# Designing a minibinder for a Fic family protein

The target is a Fic family protein from Thomasclavelia ramosa.

Target sequence: MISGVDLKSAQPWEVDSKIEELLKQWEDSGKTFEDIIKFHAQFENIHPYQDGNGRIGRFIMLKQCVENDLDLILIDDQYSREYKKALYIAQSKKDYTMISDVFKKCQSLLDQKLEFLNETIEYINQNRIEMNKQSM

Starting binder sequence: MTKKEFIELFNSFSPEMQKKIGIAQPAILQGADDDDDDFSDDDIAIILSFLTKSDKIELAKKFFNFFANQSNLSPEIRRRLLR

Co-folded model of the target and the binder:
């Protein structure tokens, strides 16, 4: 571990300008998976809210993924510690390799979960059809 | 987020969105007995699988706004984060 490396969050009076700069970088970007990761790490480092920065940052990332036809990134509890470590490395060293790997694992796990749940989703849809017939 | 928080957010949605989510995940609305239980990633994934791209974006914006009211951000920058 490199001794003496500190991550500085933005001061309260710096938050608007830091977010504005981040938004300009995003607007000018190719809006790829890599660009979403960079946005997320910078947003979390700026830390613009008193509470809920992790959840808010992840909801922005959800929106970005949907808008750009990318697989969703939902961080499962089993990757929570690895995600936090990867986020720190991305913020401190601008090395996004680890967080990219974590997010790809999260995307793959979500795909597996949805495939496993597919039978349940089809069952729910069939029950709605039957309930609608009974309501007539 | 907790199930209670999701239900509060759900009540802020348009009637059309409420209908789509209620079709997708009716057990969430019935299972509010344990209001402090977390709303899982699996619950989110199921809801999203029933939504159009436009509705998914609207849902993400609603989640954002629900949690964003305690920010130091100016209203203009907050709106740009949602665009």
């Amino acid at each position: 571990m490199i001794s003496g490396v500190d991550l500085k969050s933005a001061q309260p009076w710096e938050v608007d300008s830091k977010i504005e700069e981040l938004l300009k970088q995003w607007e000018d970007s190719g809006k790829t998976f890599e660009d979403i990761i960079k946005f997320h790490a910078q947003f979390e480092n700026i830390h613009p809210y008193q509470d809920g920065n992790g959840r808010i940052g992840r909801f922005i990332m959800l929106k970005q993924c949907v808008e750009n036809d990318l697989d969703l990134i939902l961080i499962d509890d089993q990757y929570s510690r690895e995600y936090k470590k990867a986020l720190y490395i991305a913020q401190s060293k601008k090395d996004y390799t680890m967080i990219s790997d974590v997010f790809k694992k999260c995307q793959s796990l979500l795909d597996q979960k949805l495939e496993f749940l597919n039978e349940t989703i089809e069952y729910i849809n069939q029950n709605r059809i039957e309930m609608n017939k009974q309501s007539m | 987020m907790t199930k209670k928080e999701f239900i509060e957010l759900f009540n802020s949605f348009s009637p059309e969105m409420q209908k789509k989510i209620g079709i997708a995940q009716p057990a969430i609305l019935q299972g509010a007995d344990d209001d402090d239980d977390d709303f899982s990633d699996d619950d989110i994934a199921i809801i999203l699988s029933f939504l159009t791209k436009s509705d998914k974006i609207e849902l993400a914006k609603k989640f954002f706004n629900f949690f964003a009211n305690q920010s130091n951000l100016s209203p203009e920058i907050r709106r740009r984060l949602l665009r």

Every structure and binding outcome here is a computer prediction, not a measurement.

## The end of the binder and the outer contacts

Q: The first trial makes R80K in the starting design, our incumbent. Binder R80, in helix 6, forms salt bridges with target E20 and E27 and rests against L23. Is the mutation predicted to help, hurt or be neutral?

A: Neutral, and the incumbent stays. Lysine keeps only the bridge to E20, which suggests that the other contacts are dispensable.

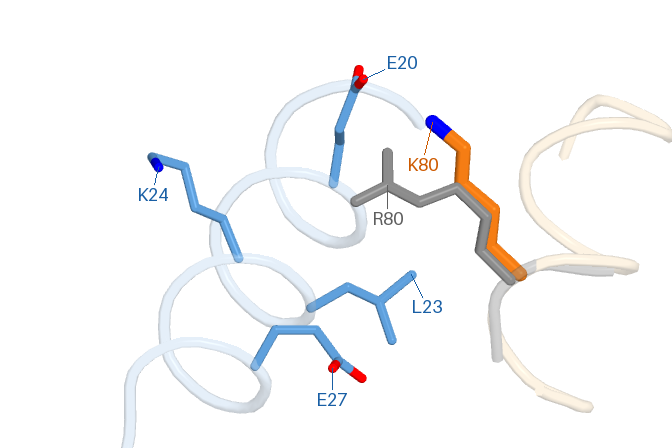
R80K near target E20, L23 and E27, with the old side chain gray, the new one orange and target residues blue. Throughout, dashed lines are the polar contacts of just the one model drawn; a bond that most other predictions lack is treated as absent in the text.

Q: Binder I23 hydrogen-bonds to target R128 through its backbone, D41 grazes target L74, I75 and D76, F50 lies against target I121, and S74 hydrogen-bonds to target D16. If I23Y, D41L, F50L and S74K were made together, would predicted binding suffer?

A: No, it would hold steady. Y23 lies against target R128 and M131, L41 finds no lasting partner, and L50 still meets I121. K74 keeps the backbone bond to D16. These positions seem tolerant, though gains could be masking losses.

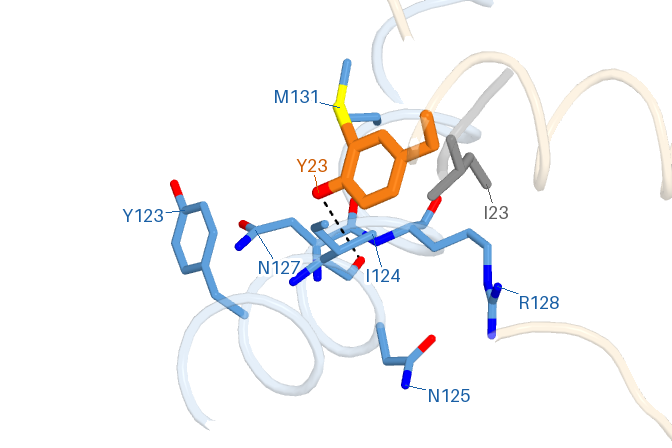
I23Y near target R128 and M131, with the old binder laid onto the new pose.

Q: Binder L81, in helix 6, nestles against target I19, L23 and F43. What is your best estimate: does L81D strengthen, weaken or preserve binding?

A: It weakens binding greatly, by this prediction, and the binder has no reliable placement. Aspartate probably pays heavily for burying its charge among those nonpolar side chains.

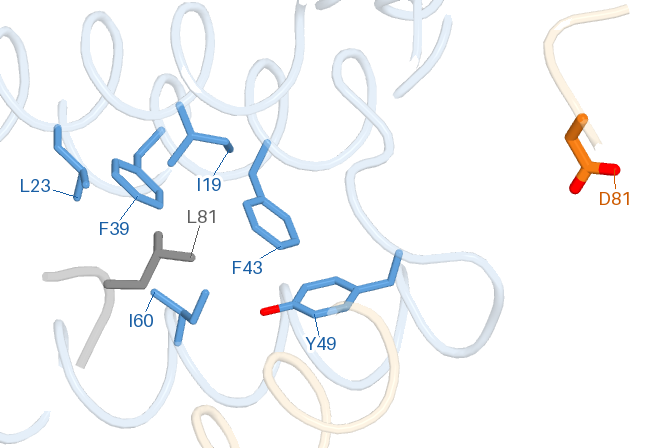
L81D near target I19, L23 and F43, with the variant laid onto the earlier design's pose.

## Helix 5 and the segments on either side

Q: Binder K53, in helix 5, lies along target V66 and E67, hydrogen-bonds to the E67 backbone and forms a salt bridge with D69. Does K53T improve predicted binding?

A: No, it makes binding worse, and the modelled pose becomes uncertain. Threonine is short and uncharged, so it probably cannot replace lysine's reach toward this acidic patch.

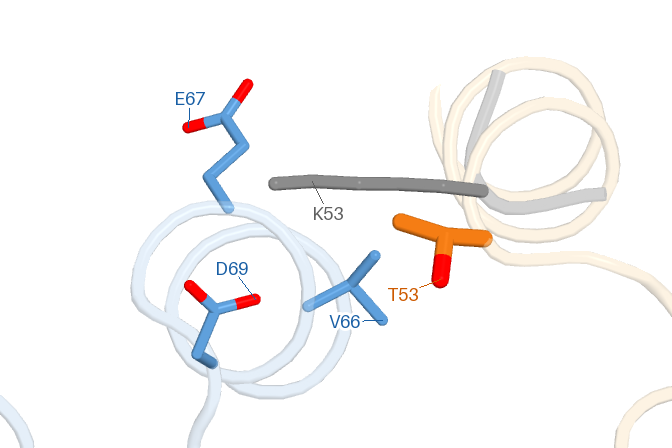
K53T beside target V66, E67 and D69.

Q: Binder S74, in the loop before helix 6, hydrogen-bonds to target D16 through its backbone and side chain. Would the S74T variant be expected to bind better or worse than the incumbent?

A: Neither; about the same. Threonine also carries a hydroxyl and keeps both bonds. It adds packing against D16, and binder N72 reaches target P12 and V15, without clear benefit.

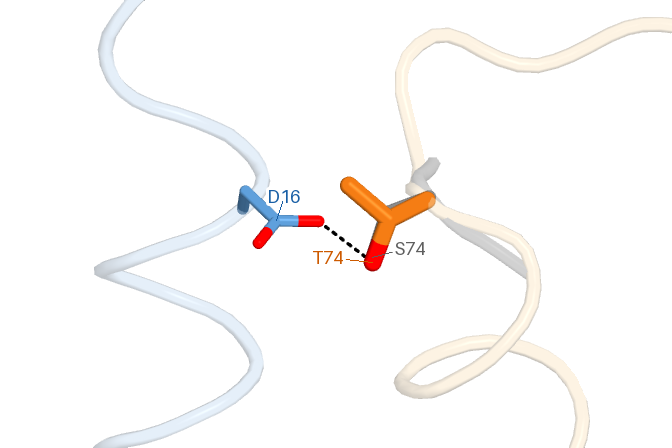
S74T beside target D16.

Q: Binder A60, in helix 5, sits against target L62 and K63. How would you rate A60Y: helpful, harmful or neutral?

A: Harmful, the prediction says, and no dependable pose emerges. Where a methyl group already reaches the target, there is probably little room for an aromatic ring.

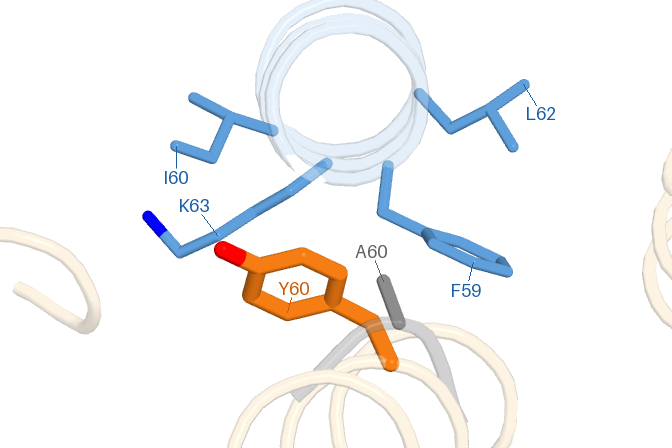
A60Y among target F59, I60, L62 and K63.

Q: Binder D42, in helix 4, touches target K113 and forms a salt bridge with it. If D42G were made, would predicted binding suffer?

A: No, it would stay about level. Glycine loses the contact, while binder Q70 picks up target Q50 and binder N72 meets target P12 and V15. Either the bridge is worth little or these gains offset it.

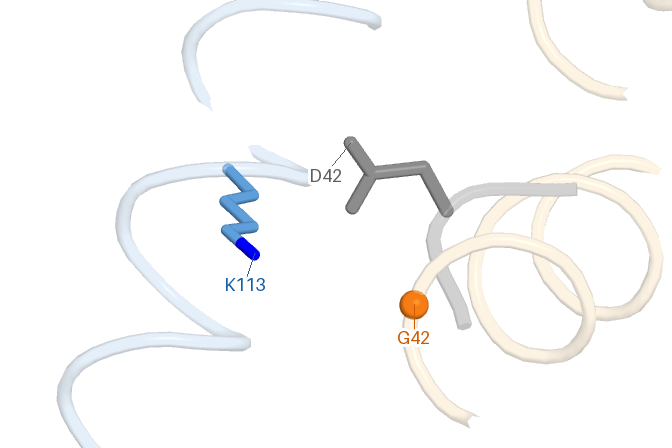
D42G beside target K113.

Q: Binder F50, in helix 4, leans on target I121. Would you estimate that F50P strengthens, weakens or preserves binding?

A: It preserves binding, by this prediction. Proline has no steady partner on the target. Together with the earlier leucine variant, this suggests that the ring is not needed.

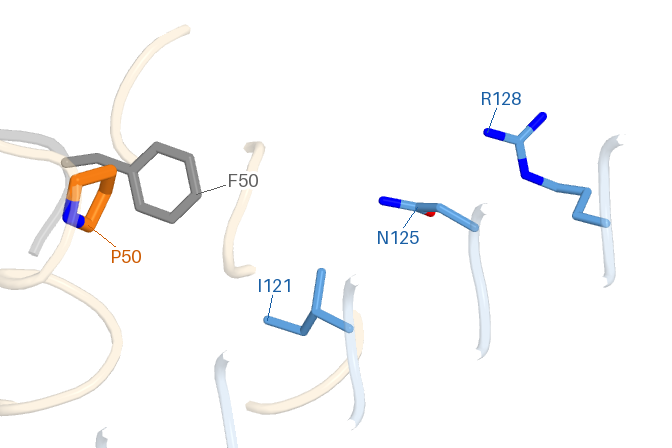
F50P near target I121, N125 and R128.

Q: Binder A68, in helix 5, touches target Y49. Does A68M improve predicted binding?

A: No, it is roughly neutral. Methionine meets target I56 instead. Binder L73 loses target Y49 and binder I77 gains target D16, so the changes may simply cancel.

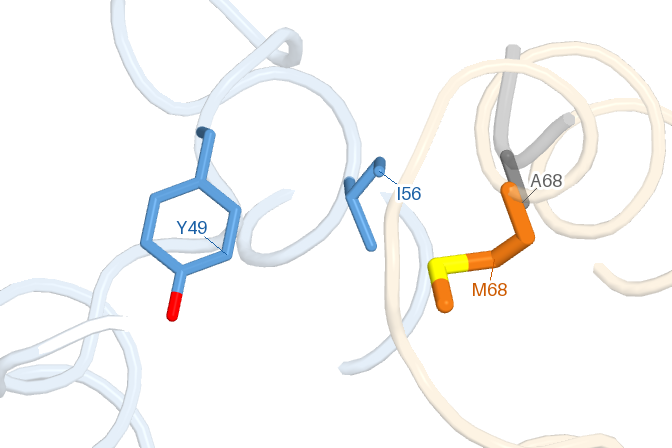
A68M near target Y49 and I56.

Q: Binder G22 skims target R128, and A45 skims target L74, L110 and L114. Binder L73 contacts target V15, I19, P48 and Y49, while L81 contacts I19, L23 and F43. Would a variant with G22A, A45L, L73Y and L81V be expected to bind better or worse than the incumbent?

A: Far worse, with no trustworthy pose. Tyrosine might crowd its site, or valine might underfill the space leucine occupied, but the trial cannot single out a cause.

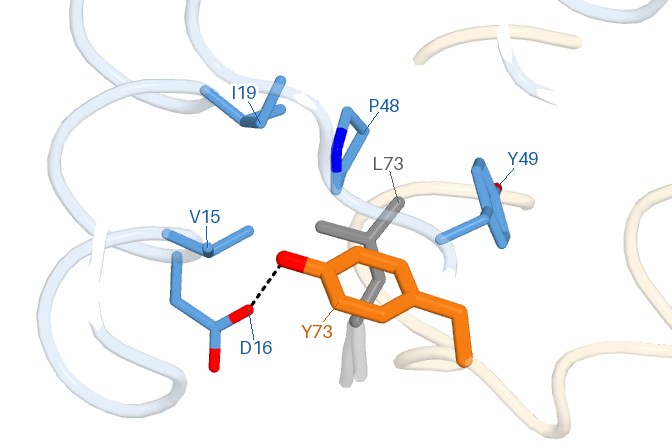
L73Y among target V15, I19, P48 and Y49.

Q: In helix 5, binder K56 touches target V66, A60 touches target L62 and K63, and A68 and S71 both touch target Y49. Do K56P, A60V, A68Q and S71H together help, hurt or leave predicted binding unchanged?

A: They hurt badly, leaving the binder's position unresolved. Proline can break a helix and valine may crowd position 60, though neither is tested alone.

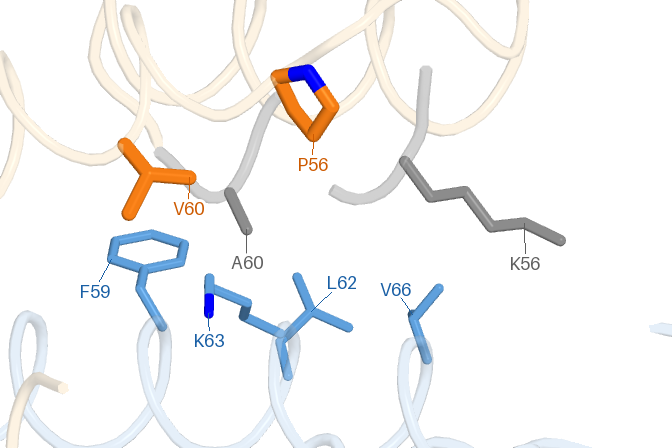
A60V and K56P near target L62, K63 and V66, with the variant laid onto the earlier design's pose.

Q: Binder K56 has target V66 as its one steady partner. If K56L alone were made, would predicted binding suffer?

A: Yes, severely, and no convincing pose remains. The contacts do not explain this, since leucine would seem a natural neighbor for valine.

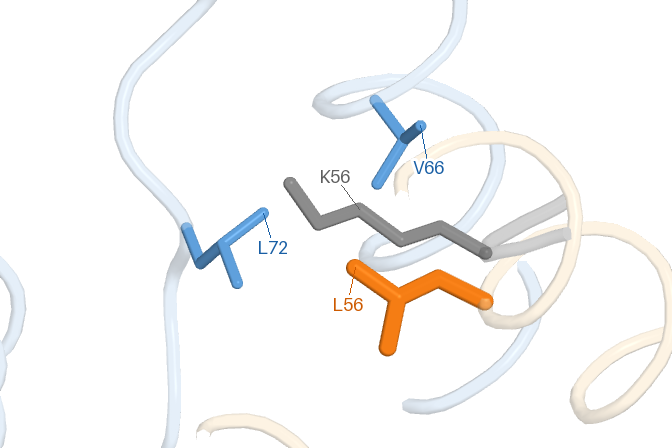
K56L near target V66 and L72.

## The nonpolar face around target Y49, I56 and F59

Q: Binder L73, in the loop before helix 6, contacts target V15, I19, P48 and Y49. What is your best estimate for L73M: stronger, weaker or unchanged binding?

A: Much stronger, by this prediction, and the variant becomes the incumbent. M73 keeps target Y49 and reaches I56, giving up leucine's other partners. Binder I77 gains target D16 and binder L81 gains target I60, while binder S74 loses its hydrogen bonds and A68 leaves target Y49. The flexible, unbranched methionine may let this end of the binder settle more snugly.

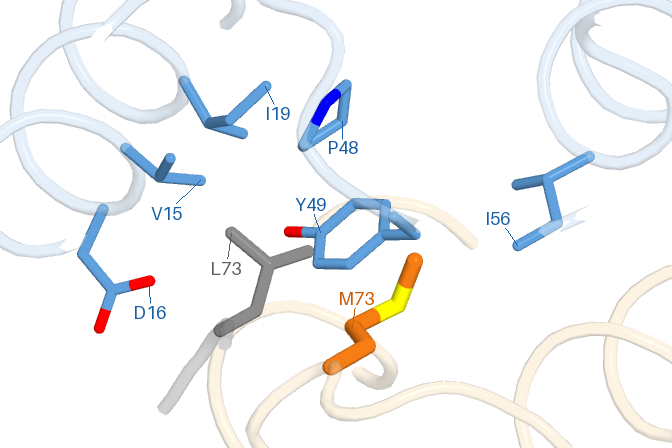
L73M among target I19, P48, Y49 and I56.

Q: Binder S49 grazes target L114, F63 lies on target F59, N72 grazes target P48 and Y49, and I77 contacts target D16, I19 and E20. Do S49M, F63M, N72G and I77M together improve predicted binding?

A: Yes, and all four join L73M in the new incumbent. M49 packs against target L114 and I121, M63 keeps F59, M77 keeps D16 and I19, and G72 has no lasting contact. Binder F67 loses target I56, and binder R80 loses target L23. The added nonpolar contact at position 49 is a plausible contributor, but the credit belongs to the set.

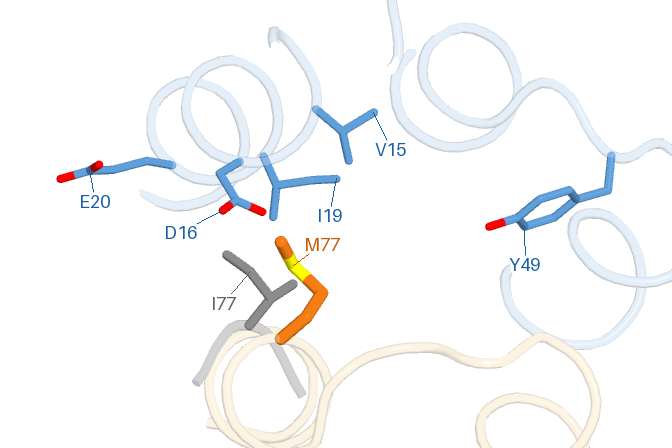
I77M near target D16, I19 and E20.

Q: Binder L48 now only brushes target L62 and L72, K56 touches target V66, A68 brushes target I56, and M73 rests on I56. Would a variant with L48V, K56R, A68L and M73Q be expected to bind better or worse than the incumbent?

A: Much worse, and it cannot be placed with confidence. Glutamine's polar amide may suit I56 poorly, but position 56 of the binder has also proved sensitive, so the cause is unclear.

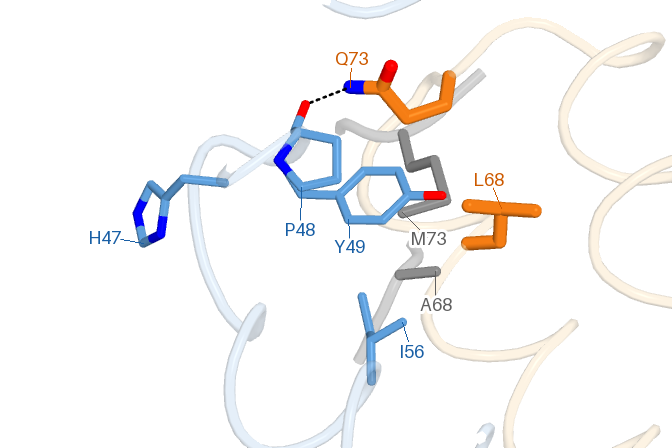
M73Q and A68L near target P48, Y49 and I56.

## Helices 4 and 5 along the target

Q: Binder I23 now has no steady partner. Binder K53 lies along target V66 and E67 and pairs with D69, A60 touches target L62 and K63, and M63 touches target F59. Are I23Q, K53V, A60W and M63I together predicted to help, hurt or be neutral?

A: They hurt greatly. Neither Q23 nor V53 holds the target, and I63 keeps F59. W60 contacts target F59 and K63 and hydrogen-bonds to the F59 backbone, but binder K61 loses target K63 and binder L81 loses target F43. The lost salt bridge and the bulky ring are both suspects, echoing K53T and A60Y.

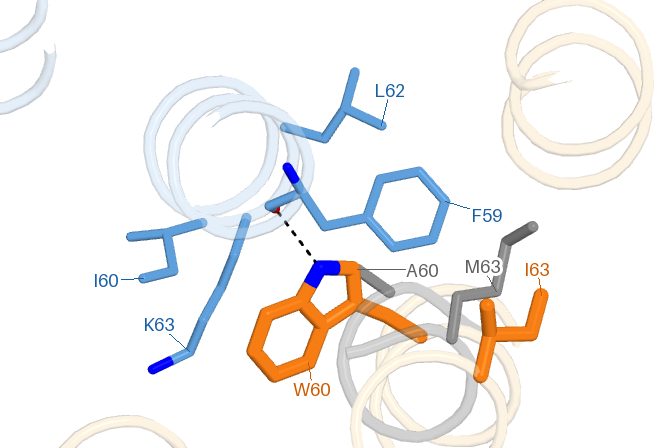
A60W and M63I near target F59, L62 and K63.

Q: In the incumbent, binder D41 of helix 4 touches target L74. If D41P were made, would predicted binding suffer?

A: No, it would hold steady, and the incumbent stays. Proline only skims target L74 and I75, while binder R83 gains a salt bridge with target E27. As with the earlier leucine, the aspartate seems replaceable.

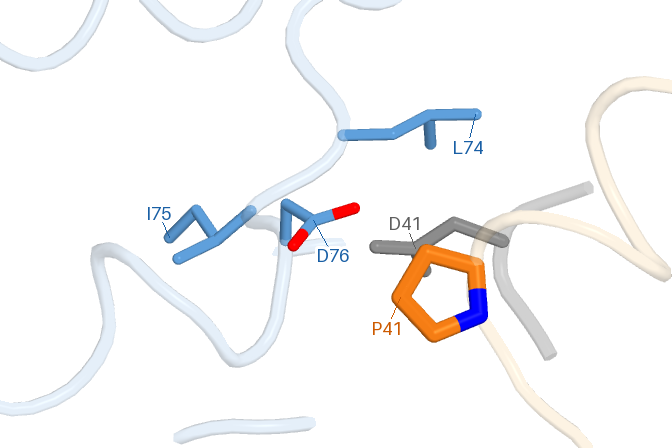
D41P beside target L74, I75 and D76.

Q: Binder I44 touches target F59, and A45 grazes target L74, L110 and L114. Binder K53 contacts target V66, E67 and D69, and I57 contacts K63, V66 and E67. Would you estimate that I44M, A45M, K53D and I57R together strengthen, weaken or preserve binding?

A: They weaken it sharply, by this prediction. M44 keeps F59 and M45 reaches target L74 and D76, but R57 loses K63 and binder I46 loses target L117. D53 puts a negative charge beside target D69, turning attraction into likely repulsion, though its share of the loss is unknown.

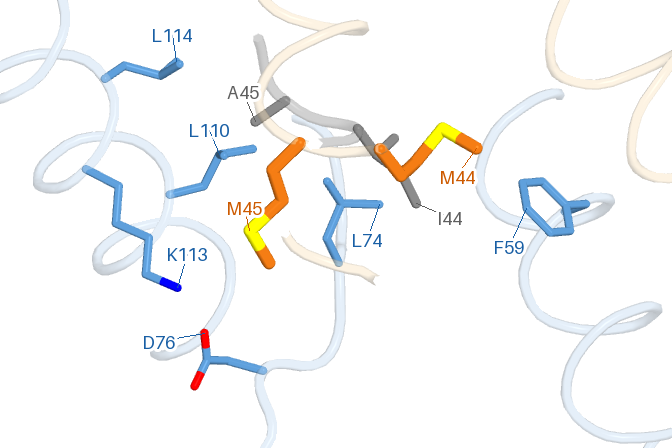
A45M and I44M near target F59, L74 and D76.

Q: Binder I44, in helix 4, rests against target F59. Does I44L alone improve predicted binding?

A: Yes, and it becomes the incumbent. Leucine touches the same F59, so the contacts do not account for the gain. Its shape may fit better, or its greater preference for helices may help.

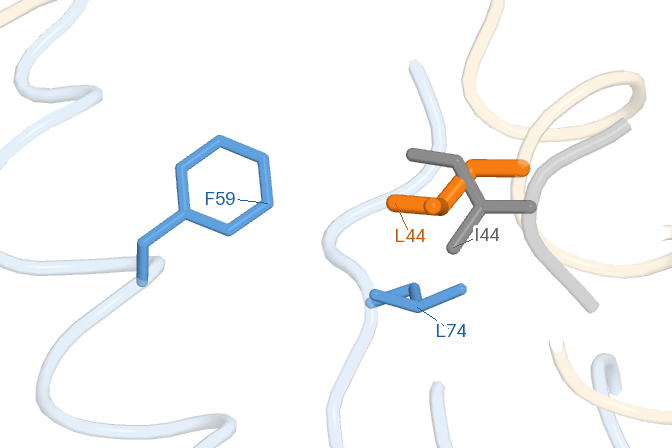
I44L near target F59 and L74.

## The whole interface

The best design carries I44L, S49M, F63M, N72G, L73M and I77M. It is predicted to bind far better than the starting design, with a confidently modelled interface.

Final binder sequence: MTKKEFIELFNSFSPEMQKKIGIAQPAILQGADDDDDDFSDDDLAIILMFLTKSDKIELAKKMFNFFANQSGMSPEMRRRLLR

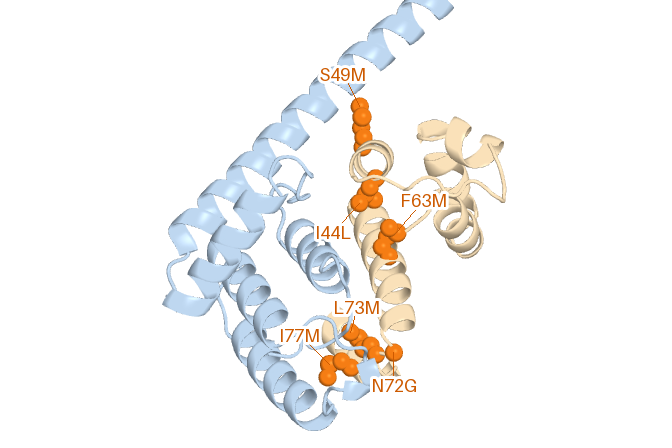
The final complex, with the target pale blue, the binder pale orange and side chains that differ from the start as orange spheres.

The predictions favor nonpolar side chains of suitable shape across the target's hydrophobic surface. On the binder, that means leucine at 81 against target I19, L23, F43 and I60, methionine at 73 against Y49 and I56, and leucine at 44 against F59. Methionines at binder positions 49, 63 and 77 are favored as a set with G72, with M49 covering target L114, L117, N118 and I121.

Along helix 5, they favor a small alanine at 60 against target L62 and K63, lysine at 53 facing E67 and D69, and lysine at 56 beside V66. Binder positions 41, 42, 50, 68, 74 and 80 tolerate at least some change.

They argue against a negative charge at binder position 81, bulk at 60, a short or acidic side chain at 53, and replacing the lysine at 56.